Biochemist: A binder for levodione reductase faces a surface where greasy side chains lie among charges and exposed loop backbone. How can it cover the hydrocarbon without stranding polar groups away from water?

The target sequence is: MTSFTGKVVTVTGAASGMGLATAKLLCSRGALLSLADIRKDHLDAALSQITESNQCPDNTNILTFGVDIRKSEEVDSWIDATVKHFGRLDGAANVAGVLGKSFGTGSLTEIDDQEFDFITGVNFKGLFNCLRAELRVISKGGSIVNASSSTGLEGHPKNSVYSATKHAVIGLTKSAAGEFGEQGIRVNCVAPGTIKTPMVTAIGGLNKDNMSSVFARVPLKRMGEADEAAKVFVFLLSDESSYMTGATVVVDGGLLC

The starting minibinder, 91 residues long, is: GKERLEKKKEKYKKEVEELKKQIRENGVDENGTANEAAIDFLDRFLEVFLEEMSEDQTDVELDESFGERVLEGISAQDEDAPADKAYKENQ

Folding the sequences together gives this model.
Amino acid sequence: MTSFTGKVVTVTGAASGMGLATAKLLCSRGALLSLADIRKDHLDAALSQITESNQCPDNTNILTFGVDIRKSEEVDSWIDATVKHFGRLDGAANVAGVLGKSFGTGSLTEIDDQEFDFITGVNFKGLFNCLRAELRVISKGGSIVNASSSTGLEGHPKNSVYSATKHAVIGLTKSAAGEFGEQGIRVNCVAPGTIKTPMVTAIGGLNKDNMSSVFARVPLKRMGEADEAAKVFVFLLSDESSYMTGATVVVDGGLLC
Amino acid sequence: GKERLEKKKEKYKKEVEELKKQIRENGVDENGTANEAAIDFLDRFLEVFLEEMSEDQTDVELDESFGERVLEGISAQDEDAPADKAYKENQ
């Protein structure tokens, strides 16, 4: 179990899902955390889950911020406050993202400009804002991990703008890896498949009627758990992945194989 | 042919109604935002999916597509709807 003692790590999207799972795992490994989510109240409510391992630093060493990553000034202020408080930045997990109201149902021709700007504003511009701010301050030898998706590696009907933004994340990852590798800074991304959420657990996690056909294209025959994705994020943040940069790591139960 | 496709359409209509019932009874969102979004998604998705179905698709292809897209769409509403509201309010 790799220690993050003395390592300062940021996590976006930390109030739920893979971001929360990643924050929990980092805390259990001794990391000093600066956590961001647009929903600060949800993030503050999640702190007890994040600290339940007892290896987490005391509460003076976990910062929480309400941040709209679309707004570069908010991101810059958050990262500056992180460095002011902890004195350094060693890693970042850029997990925040949105799918948009048309995900799964809207033809490309039906997506309006407002939805386009929303999805690109969070997933592309917002991730860029974080990446830029982090790279300006991250210590030599640091590691950044961005959240893409299996749809960042192929196209799916009715997911056009979302898929495009997740492709863009891979582009940003590779470009940053090439520019910052000489400083020992690594930049990778994780491309998850379908990860279970609380609502899906409550209704669709039932092994009722024909659920085996739902996963026919997924060799492992199930959705992934948030903590299964988190383990890959943390591996890529750790020195155990020291020769990995510019990589896209698929965590999809074999969906794309 | 057409009888097979209509039978599948009725199956998917029935499954969506059952999923909506489960969300109403067992949903995890006390404020109802994610529950309402998921129910709305299911209605929109069903309409789109039934129109897309063709006789050229096998039963396995139809079941795979239906199930995968339903789970992805419900997952999206579970995660996005509260976040989307927060992002819009921060404008």
């Amino acid at each position: 179990m790799t220690s993050f003692t003395g390592k300062v790590v940021t996590v976006t999207g930390a109030a739920s899902g893979m971001g929360l799972a990643t924050a929990k795992l980092l805390c259990s490994r001794g990391a000093l955390l600066s956590l961001a989510d647009i929903r600060k109240d949800h993030l503050d409510a999640a702190l007890s889950q994040i600290t339940e391992s007892n290896q987490c630093p005391d509460n003076t060493n976990i910062l929480t911020f309400g941040v709209d990553i679309r707004k570069s000034e908010e991101v810059d202020s958050w990262i500056d406050a992180t460095v002011k408080h902890f004195g350094r930045l060693d890693g970042a997990a850029n997990v925040a993202g949105v799918l948009g109201k048309s995900f799964g149902t809207g033809s490309l021709t039906e997506i309006d400009d407002q939805e386009f700007d929303f999805i690109t504003g969070v997933n592309f511009k917002g991730l860029f804002n974080c990446l830029r701010a982090e790279l300006r301050v991250i210590s030599k030898g640091g590691s950044i991990v961005n959240a893409s998706s299996s749809t960042g590696l192929e196209g799916h009907p009715k997911n056009s703008v979302y898929s495009a933004t997740k492709h863009a994340v891979i582009g940003l990852t590779k470009s940053a890896a090439g520019e910052f590798g000489e400083q020992g800074i690594r930049v990778n991304c994780v491309a998850p498949g379908t990860i279970k959420t609380p609502m899906v657990t409550a209704i669709g996690g039932l092994n009722k009627d024909n659920m085996s056909s739902v996963f026919a294209r997924v060799p492992l025959k199930r959705m992934g758990e948030a903590d299964e994705a988190a383990k890959v994020f943390v591996f890529l943040l750790s020195d155990e992945s020291s020769y990995m940069t510019g990589a896209t790591v698929v965590v999809d139960g074999g969906l794309l194989c | 042919g057409k009888e097979r496709l209509e039978k599948k359409k009725e199956k998917y209509k029935k499954e969506v109604e059952e999923l909506k019932k489960q969300i109403r009874e067992n949903g995890v969102d006390e404020n109802g935002t994610a529950n309402e979004a998921a129910i709305d998604f299911l209605d929109r998705f069903l309409e789109v999916f039934l129109e897309e179905m063709s006789e050229d698709q096998t039963d396995v292809e139809l079941d795979e597509s239906f199930g995968e897209r339903v789970l992805e769409g419900i997952s999206a509403q579970d995660e996005d709807a509260p976040a989307d509201k927060a992002y819009k309010e921060n404008q």

Structural biologist: We can compare each variant with the reference, meaning the best design so far. All structures and binding changes here are computed, not measured.

Biochemist: Is predicted binding lower or higher after Glu15Ser/Gln22Phe in the binder?

Structural biologist: Lower. In the binder's first helix, Glu15 grazes target Asn210 and Gln22 rests against target Ile203. Phenylalanine might seem a natural partner for isoleucine, but the variant cannot be placed reliably, so the cause is unclear.

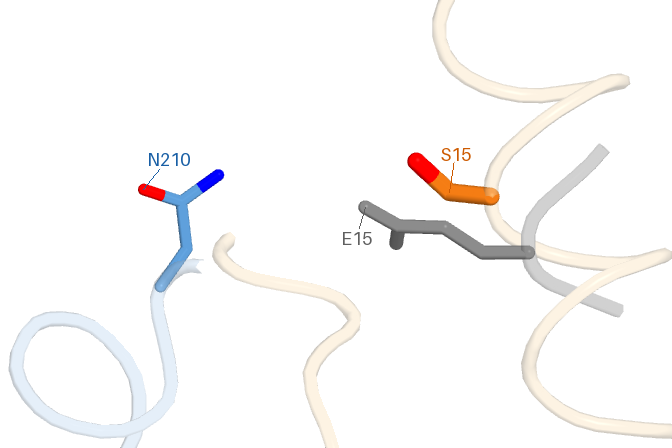
Glu15Ser laid onto the reference pose near target Asn210, with the old side chain gray, the new one orange and the target blue. The close-ups each come from a single predicted structure, whose polar contacts are dashed; a bond that most other predictions lack is treated as absent in the text.

Biochemist: Does Gln22Ile/Glu72Phe improve the fit at the interface?

Structural biologist: No, predicted binding worsens. Gln22 meets target Ile203, and Glu72, in the binder's third helix, meets target Phe103. Both replacements are hydrophobic like those partners, yet no dependable arrangement emerges. Matching grease with grease is apparently not enough.

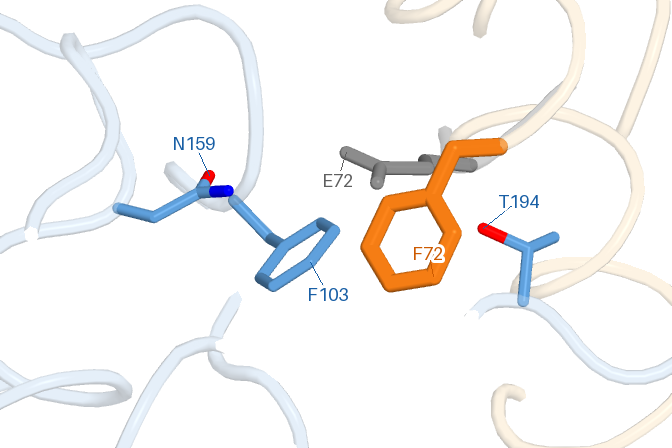
Glu72Phe with target Phe103, Asn159 and Thr194.

Biochemist: In the model, does Ala83Trp/Tyr87Leu tighten or loosen the complex?

Structural biologist: It loosens it. Binder Ala83 has no steady partner, but Tyr87 nestles among target Ile38, Asp68, Arg70, Val98, Phe118 and Val122, with a backbone hydrogen bond to Arg70. The variant's placement is uncertain. Leucine may underfill that site, though the bulky tryptophan could also interfere.

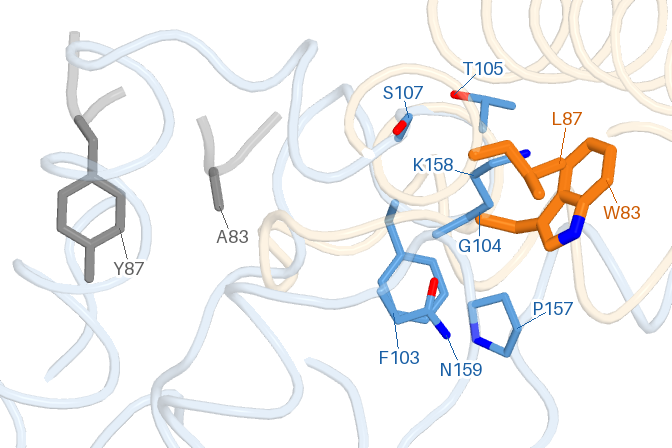
Ala83Trp/Tyr87Leu laid onto the reference pose, with target Phe103, Thr105 and Lys158.

Biochemist: Would you call Glu52Asn/Asp78Glu better, worse or a tie?

Structural biologist: Worse, by prediction. Glu52, in the binder's second helix, forms a salt bridge with target Lys158, which neutral asparagine cannot do. Binder Asp78 hydrogen-bonds to target Thr197 and the Met199 backbone, and glutamate may overreach them. Without a trustworthy structure for the variant, both remain guesses.

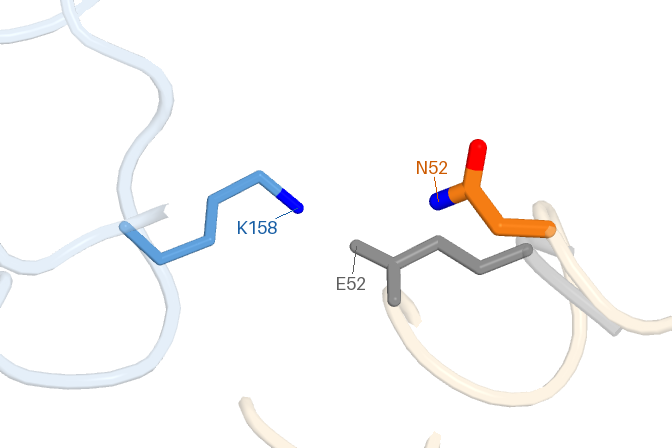
Glu52Asn superimposed on the reference pose beside target Lys158.

Biochemist: Is Glu64Tyr/Ala76Ile predicted to bind more strongly?

Structural biologist: No, it appears to bind more weakly, so the start remains the reference. Glu64 lies against target Ala216 and Arg217, and Ala76 against target Leu99 and Phe103. The new contacts are unresolved. Isoleucine branches close to the backbone and may sit awkwardly in this helix, but the tyrosine could equally be responsible.

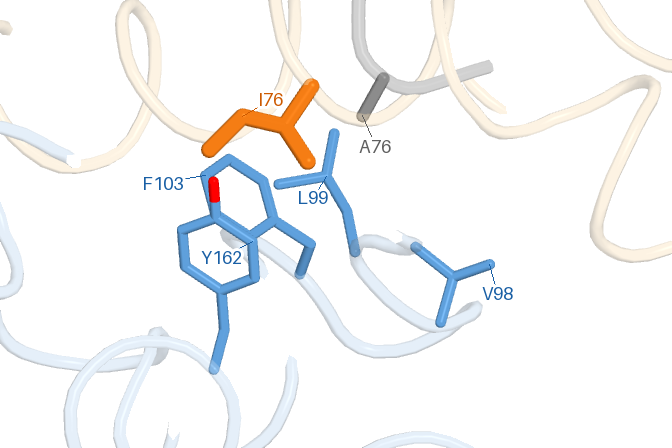
Ala76Ile laid onto the reference pose, with target Val98, Leu99, Phe103 and Tyr162.

Biochemist: True or false: Asp78His/Asp80Asn strengthens predicted binding.

Structural biologist: True, by a large margin, and this becomes the reference. His78 gives up aspartate's hydrogen bonds and lies along target Thr197, Pro198 and Met199. Asn80 stays against target Leu99 but loses the bond to its backbone and the contact with Val98. Elsewhere, binder Tyr87 gains target Ile69, while binder Glu79 leaves target Thr197. Shedding negative charge beside largely nonpolar surfaces may outweigh the lost bonds, since carboxylates are costly to pull out of water.

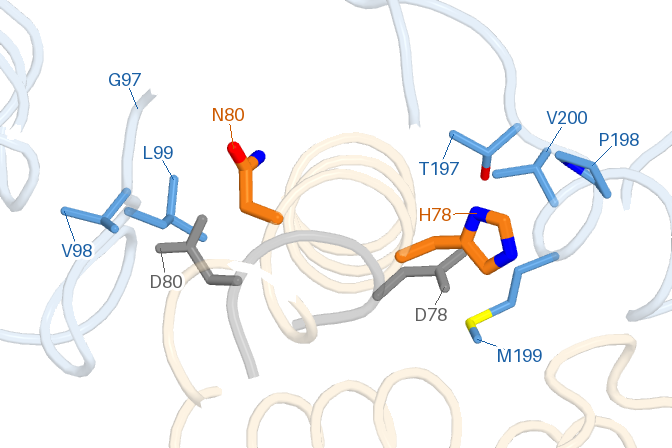
Asp78His/Asp80Asn with target Val98, Leu99, Thr197, Pro198 and Met199.

Biochemist: Does Ser75Ala/Asp84Glu make modelled binding lower or higher?

Structural biologist: Higher, and both mutations carry forward. Ala75, like serine, only brushes target Ile195, Thr197, Val200 and Met223. Glu84 keeps what Asp84 has in the reference: packing with target Val98, Leu99 and Phe118, and hydrogen bonds to the Leu99 and Gly100 backbone. Binder Tyr87 loses target Ile69. These contacts don't explain the gain, although alanine and glutamate both favor helices more than the residues they replace.

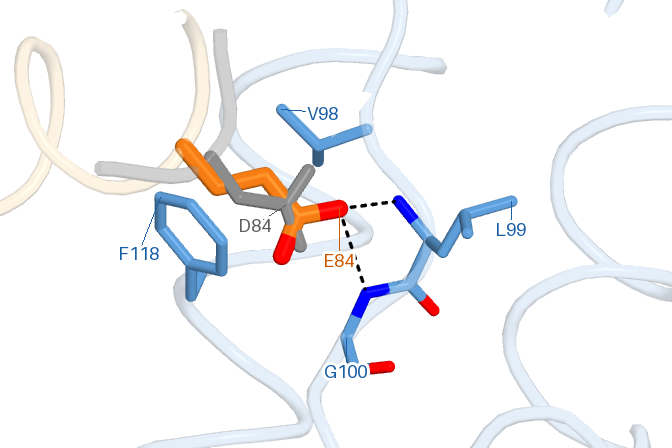
Asp84Glu with target Val98, Leu99, Gly100 and Phe118.

Biochemist: Does Asp63Arg/Tyr87Ile make the surfaces more complementary?

Structural biologist: No, predicted binding worsens sharply. Asp63 has no steady partner in this reference, whereas Arg63 forms a salt bridge with target Asp209. Ile87 keeps target Ile38, Arg70 and Phe118, but loses Asp68, Val98, Val122 and the backbone bond to Arg70. I infer that the new ion pair cannot compensate for a poorly filled tyrosine site.

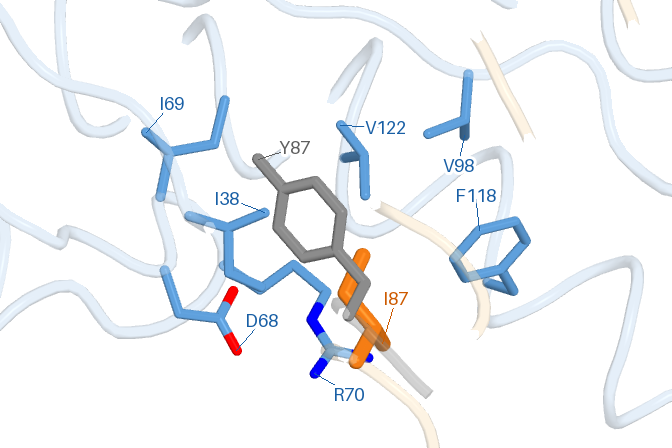
Tyr87Ile with target Ile38, Asp68, Arg70, Val98, Phe118 and Val122.

Biochemist: Does Ile23Gly/Glu64Lys tighten or loosen the computed complex?

Structural biologist: It loosens it. Ile23 skims target Ile203, and glycine skims both that residue and Met199. Lys64 settles against target Ser213 and Ala216, which glutamate only grazes here. Binder Leu19 and Asn26 even gain target Ile203 and Ala202, respectively, so the contacts offer little explanation. Glycine's flexibility may destabilize the first helix.

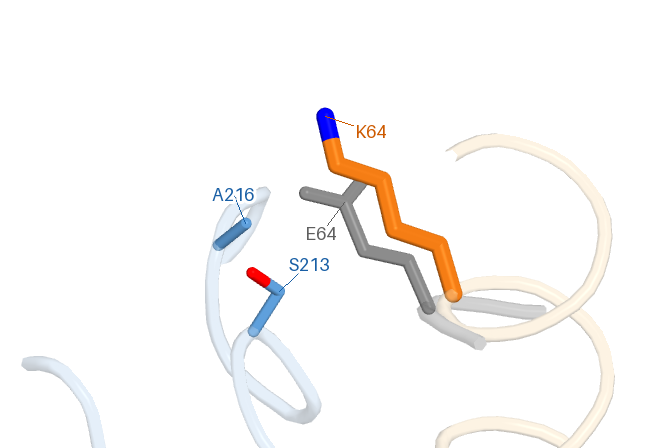
Glu64Lys with target Ser213 and Ala216.

Biochemist: Better, worse or a tie for Glu68Phe/Ala76Leu?

Structural biologist: Better in the prediction, making it the new reference. Binder position 68 trades a salt bridge with target Arg217 for a ring against target Phe215 and Leu255. Leu76 reaches target Leu99 as well as Phe103, alanine's only partner in the preceding reference. Binder Arg44, Val48 and Glu72 also gain target Lys101, Lys158 and Thr194, respectively, though some packing on target Met199 goes. Burying more hydrophobic surface plausibly helps, but neither mutation can claim the credit alone.

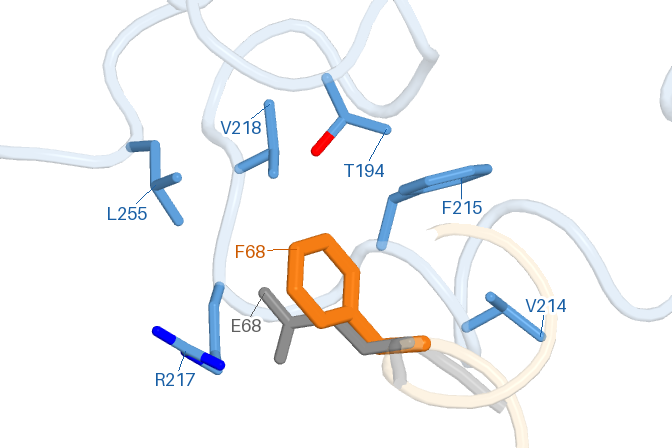
Glu68Phe with target Phe215, Arg217 and Leu255.

Biochemist: Is Arg44Asn/Leu76Val expected to bind more strongly?

Structural biologist: No, it appears to bind far more weakly. Arg44, in the binder's second helix, lies against target Lys101 and Thr105, hydrogen-bonding to the former's backbone and to the latter. The shorter asparagine scarcely reaches Thr105. Val76 still touches target Leu99 and Phe103, which points toward the lost arginine, although valine shares isoleucine's branching and may contribute.

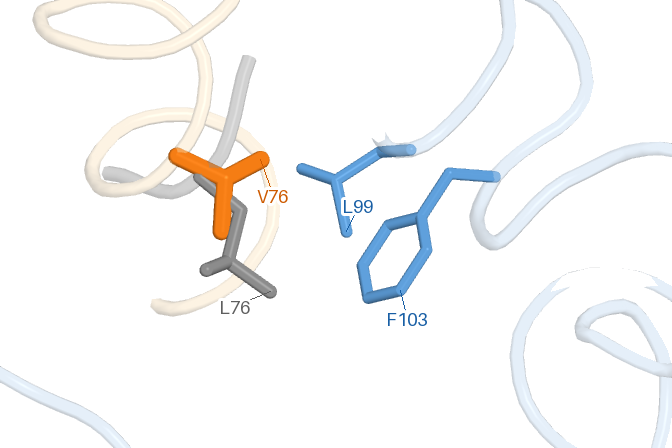
Leu76Val with target Leu99 and Phe103.

Biochemist: True or false: Glu84Tyr/Lys88Pro strengthens binding in the model.

Structural biologist: False; predicted binding gets much weaker. Tyr84 retains target Phe118 but loses Val98 and glutamate's bonds to the Leu99 and Gly100 backbone. Lys88 leans on target Phe118, whereas proline merely grazes target Arg70 and may distort the helix. Binder Gln77 also releases the target's Leu99 and Gly100. A new salt bridge from binder Glu89 to target Arg70 evidently falls short of compensating.

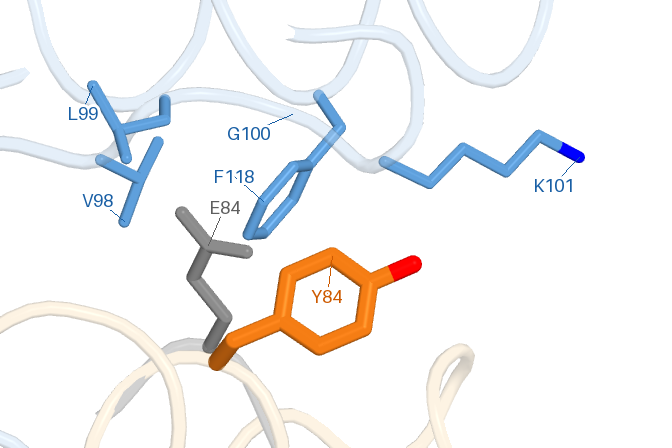
Glu84Tyr with target Val98, Leu99, Gly100 and Phe118.

Biochemist: After Leu71Met/Glu84Leu, is computed binding lower or higher?

Structural biologist: Much lower. Leu71 sits against target Met211 and Phe215, while methionine shifts to target Ile203 and Val214. Leu84 preserves the packing with target Val98 and Phe118, but its side chain cannot hydrogen-bond to the loop, and binder Gln77 again lets go. Together with the tyrosine variant, this suggests that the carboxylate at 84 matters, though each carries a second mutation.

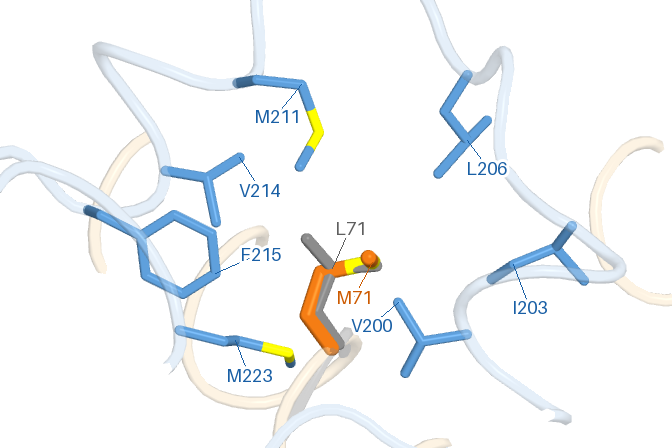
Leu71Met with target Ile203, Met211, Val214 and Phe215.

Biochemist: Does Ala75Tyr/Tyr87Asp improve complementarity?

Structural biologist: No, predicted binding is far worse, and no reliable complex emerges. Ala75 lies close to target Ile195, Thr197, Val200 and Met223, where tyrosine may lack room. Asp87 would replace a well-packed ring with a short, charged group near target Asp68, Val98 and Phe118. Either could be damaging.

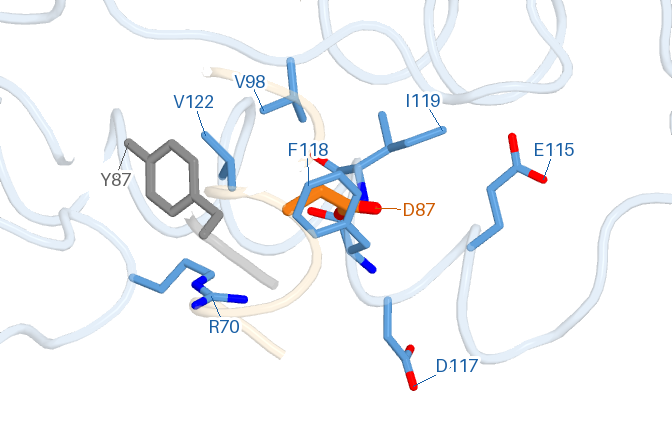
Tyr87Asp laid onto the reference pose, with target Arg70, Val98, Phe118 and Val122.

Biochemist: Is the modelled complex tighter or looser with Glu79His/Asn90Leu?

Structural biologist: Much looser. Binder Glu79 hydrogen-bonds to target Ser16 and the Gly17 backbone, while binder Asn90 touches target Ile38 and hydrogen-bonds to Asp68. Leucine cannot make that bond, and histidine is a poor mimic of a carboxylate. Lost polar pairing is plausible, but the variant's position is too uncertain to confirm it.

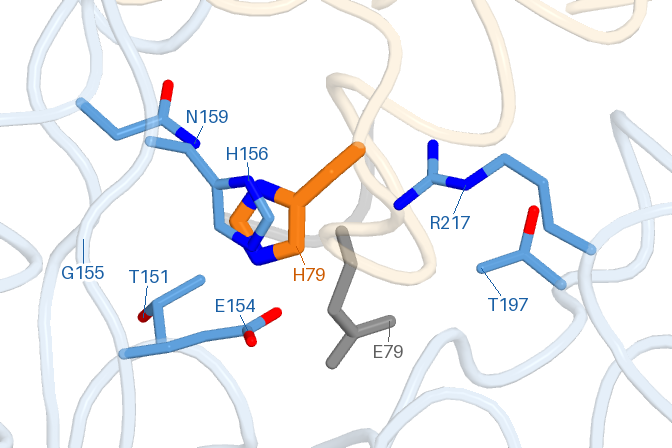
Glu79His superimposed on the reference pose, with target Glu154, His156, Thr197 and Arg217.

Biochemist: How does Gln77Met/Pro82Ala rate: better, worse or a tie?

Structural biologist: A predicted tie, so the reference stays. Met77 keeps glutamine's contact with target Leu99 but loses its bond to the Gly100 backbone. Binder position 82 only brushes target Arg39 either way, with alanine also grazing target His42. Elsewhere, binder His78 gains a hydrogen bond to target Thr197 as binder Glu72 loses one to target Thr194, so gains and losses may cancel.

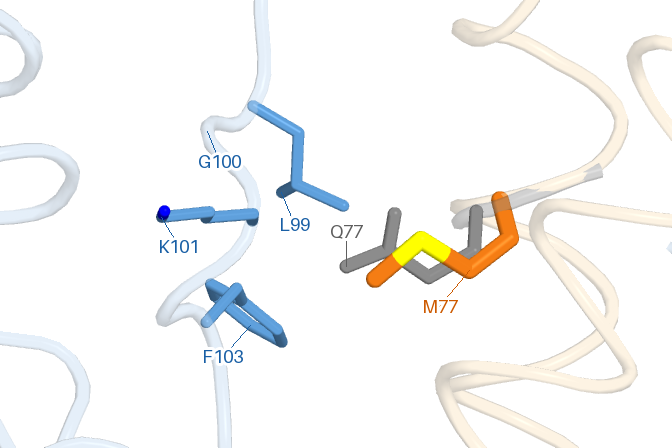
Gln77Met with target Leu99, Gly100, Lys101 and Phe103.

Biochemist: Which design ranks best overall?

Structural biologist: The one carrying Glu68Phe/Ser75Ala/Ala76Leu/Asp78His/Asp80Asn/Asp84Glu. It ranks far above the start, and its interface is predicted with confidence.

Its sequence is: GKERLEKKKEKYKKEVEELKKQIRENGVDENGTANEAAIDFLDRFLEVFLEEMSEDQTDVELDESFGFRVLEGIALQHENAPAEKAYKENQ

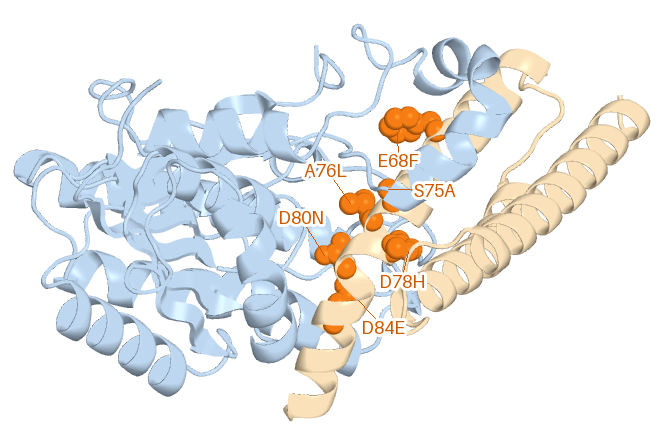
The whole final complex, with the target pale blue, the binder pale orange and side chains that differ from the start as orange spheres.

Biochemist: What does this target want from a binder?

Structural biologist: The predictions favor an interface carried mainly by the binder's third helix. Its hydrophobic contacts come from Phe68 and Leu71 around target Phe215, Leu76 against target Leu99 and Phe103, and the large ring of Tyr87 among target Ile38, Val98, Phe118 and Val122. They also favor a small residue at binder position 75, and histidine and asparagine over aspartates at 78 and 80.

Several polar groups appear worth keeping: Glu84 for the target's Leu99 and Gly100 backbone, Glu79 for target Ser16 and Gly17, and Asn90 for target Asp68. From the binder's second helix, Arg44 reaches target Lys101 and Thr105, and Glu52 pairs with target Lys158.

The predictions disfavor variants that shrink binder residue 87 or 44, remove the carboxylate at 84, put valine or isoleucine at 76, or introduce glycine or proline into a helix. Because the mutations come in pairs, each preference at a single position remains an inference.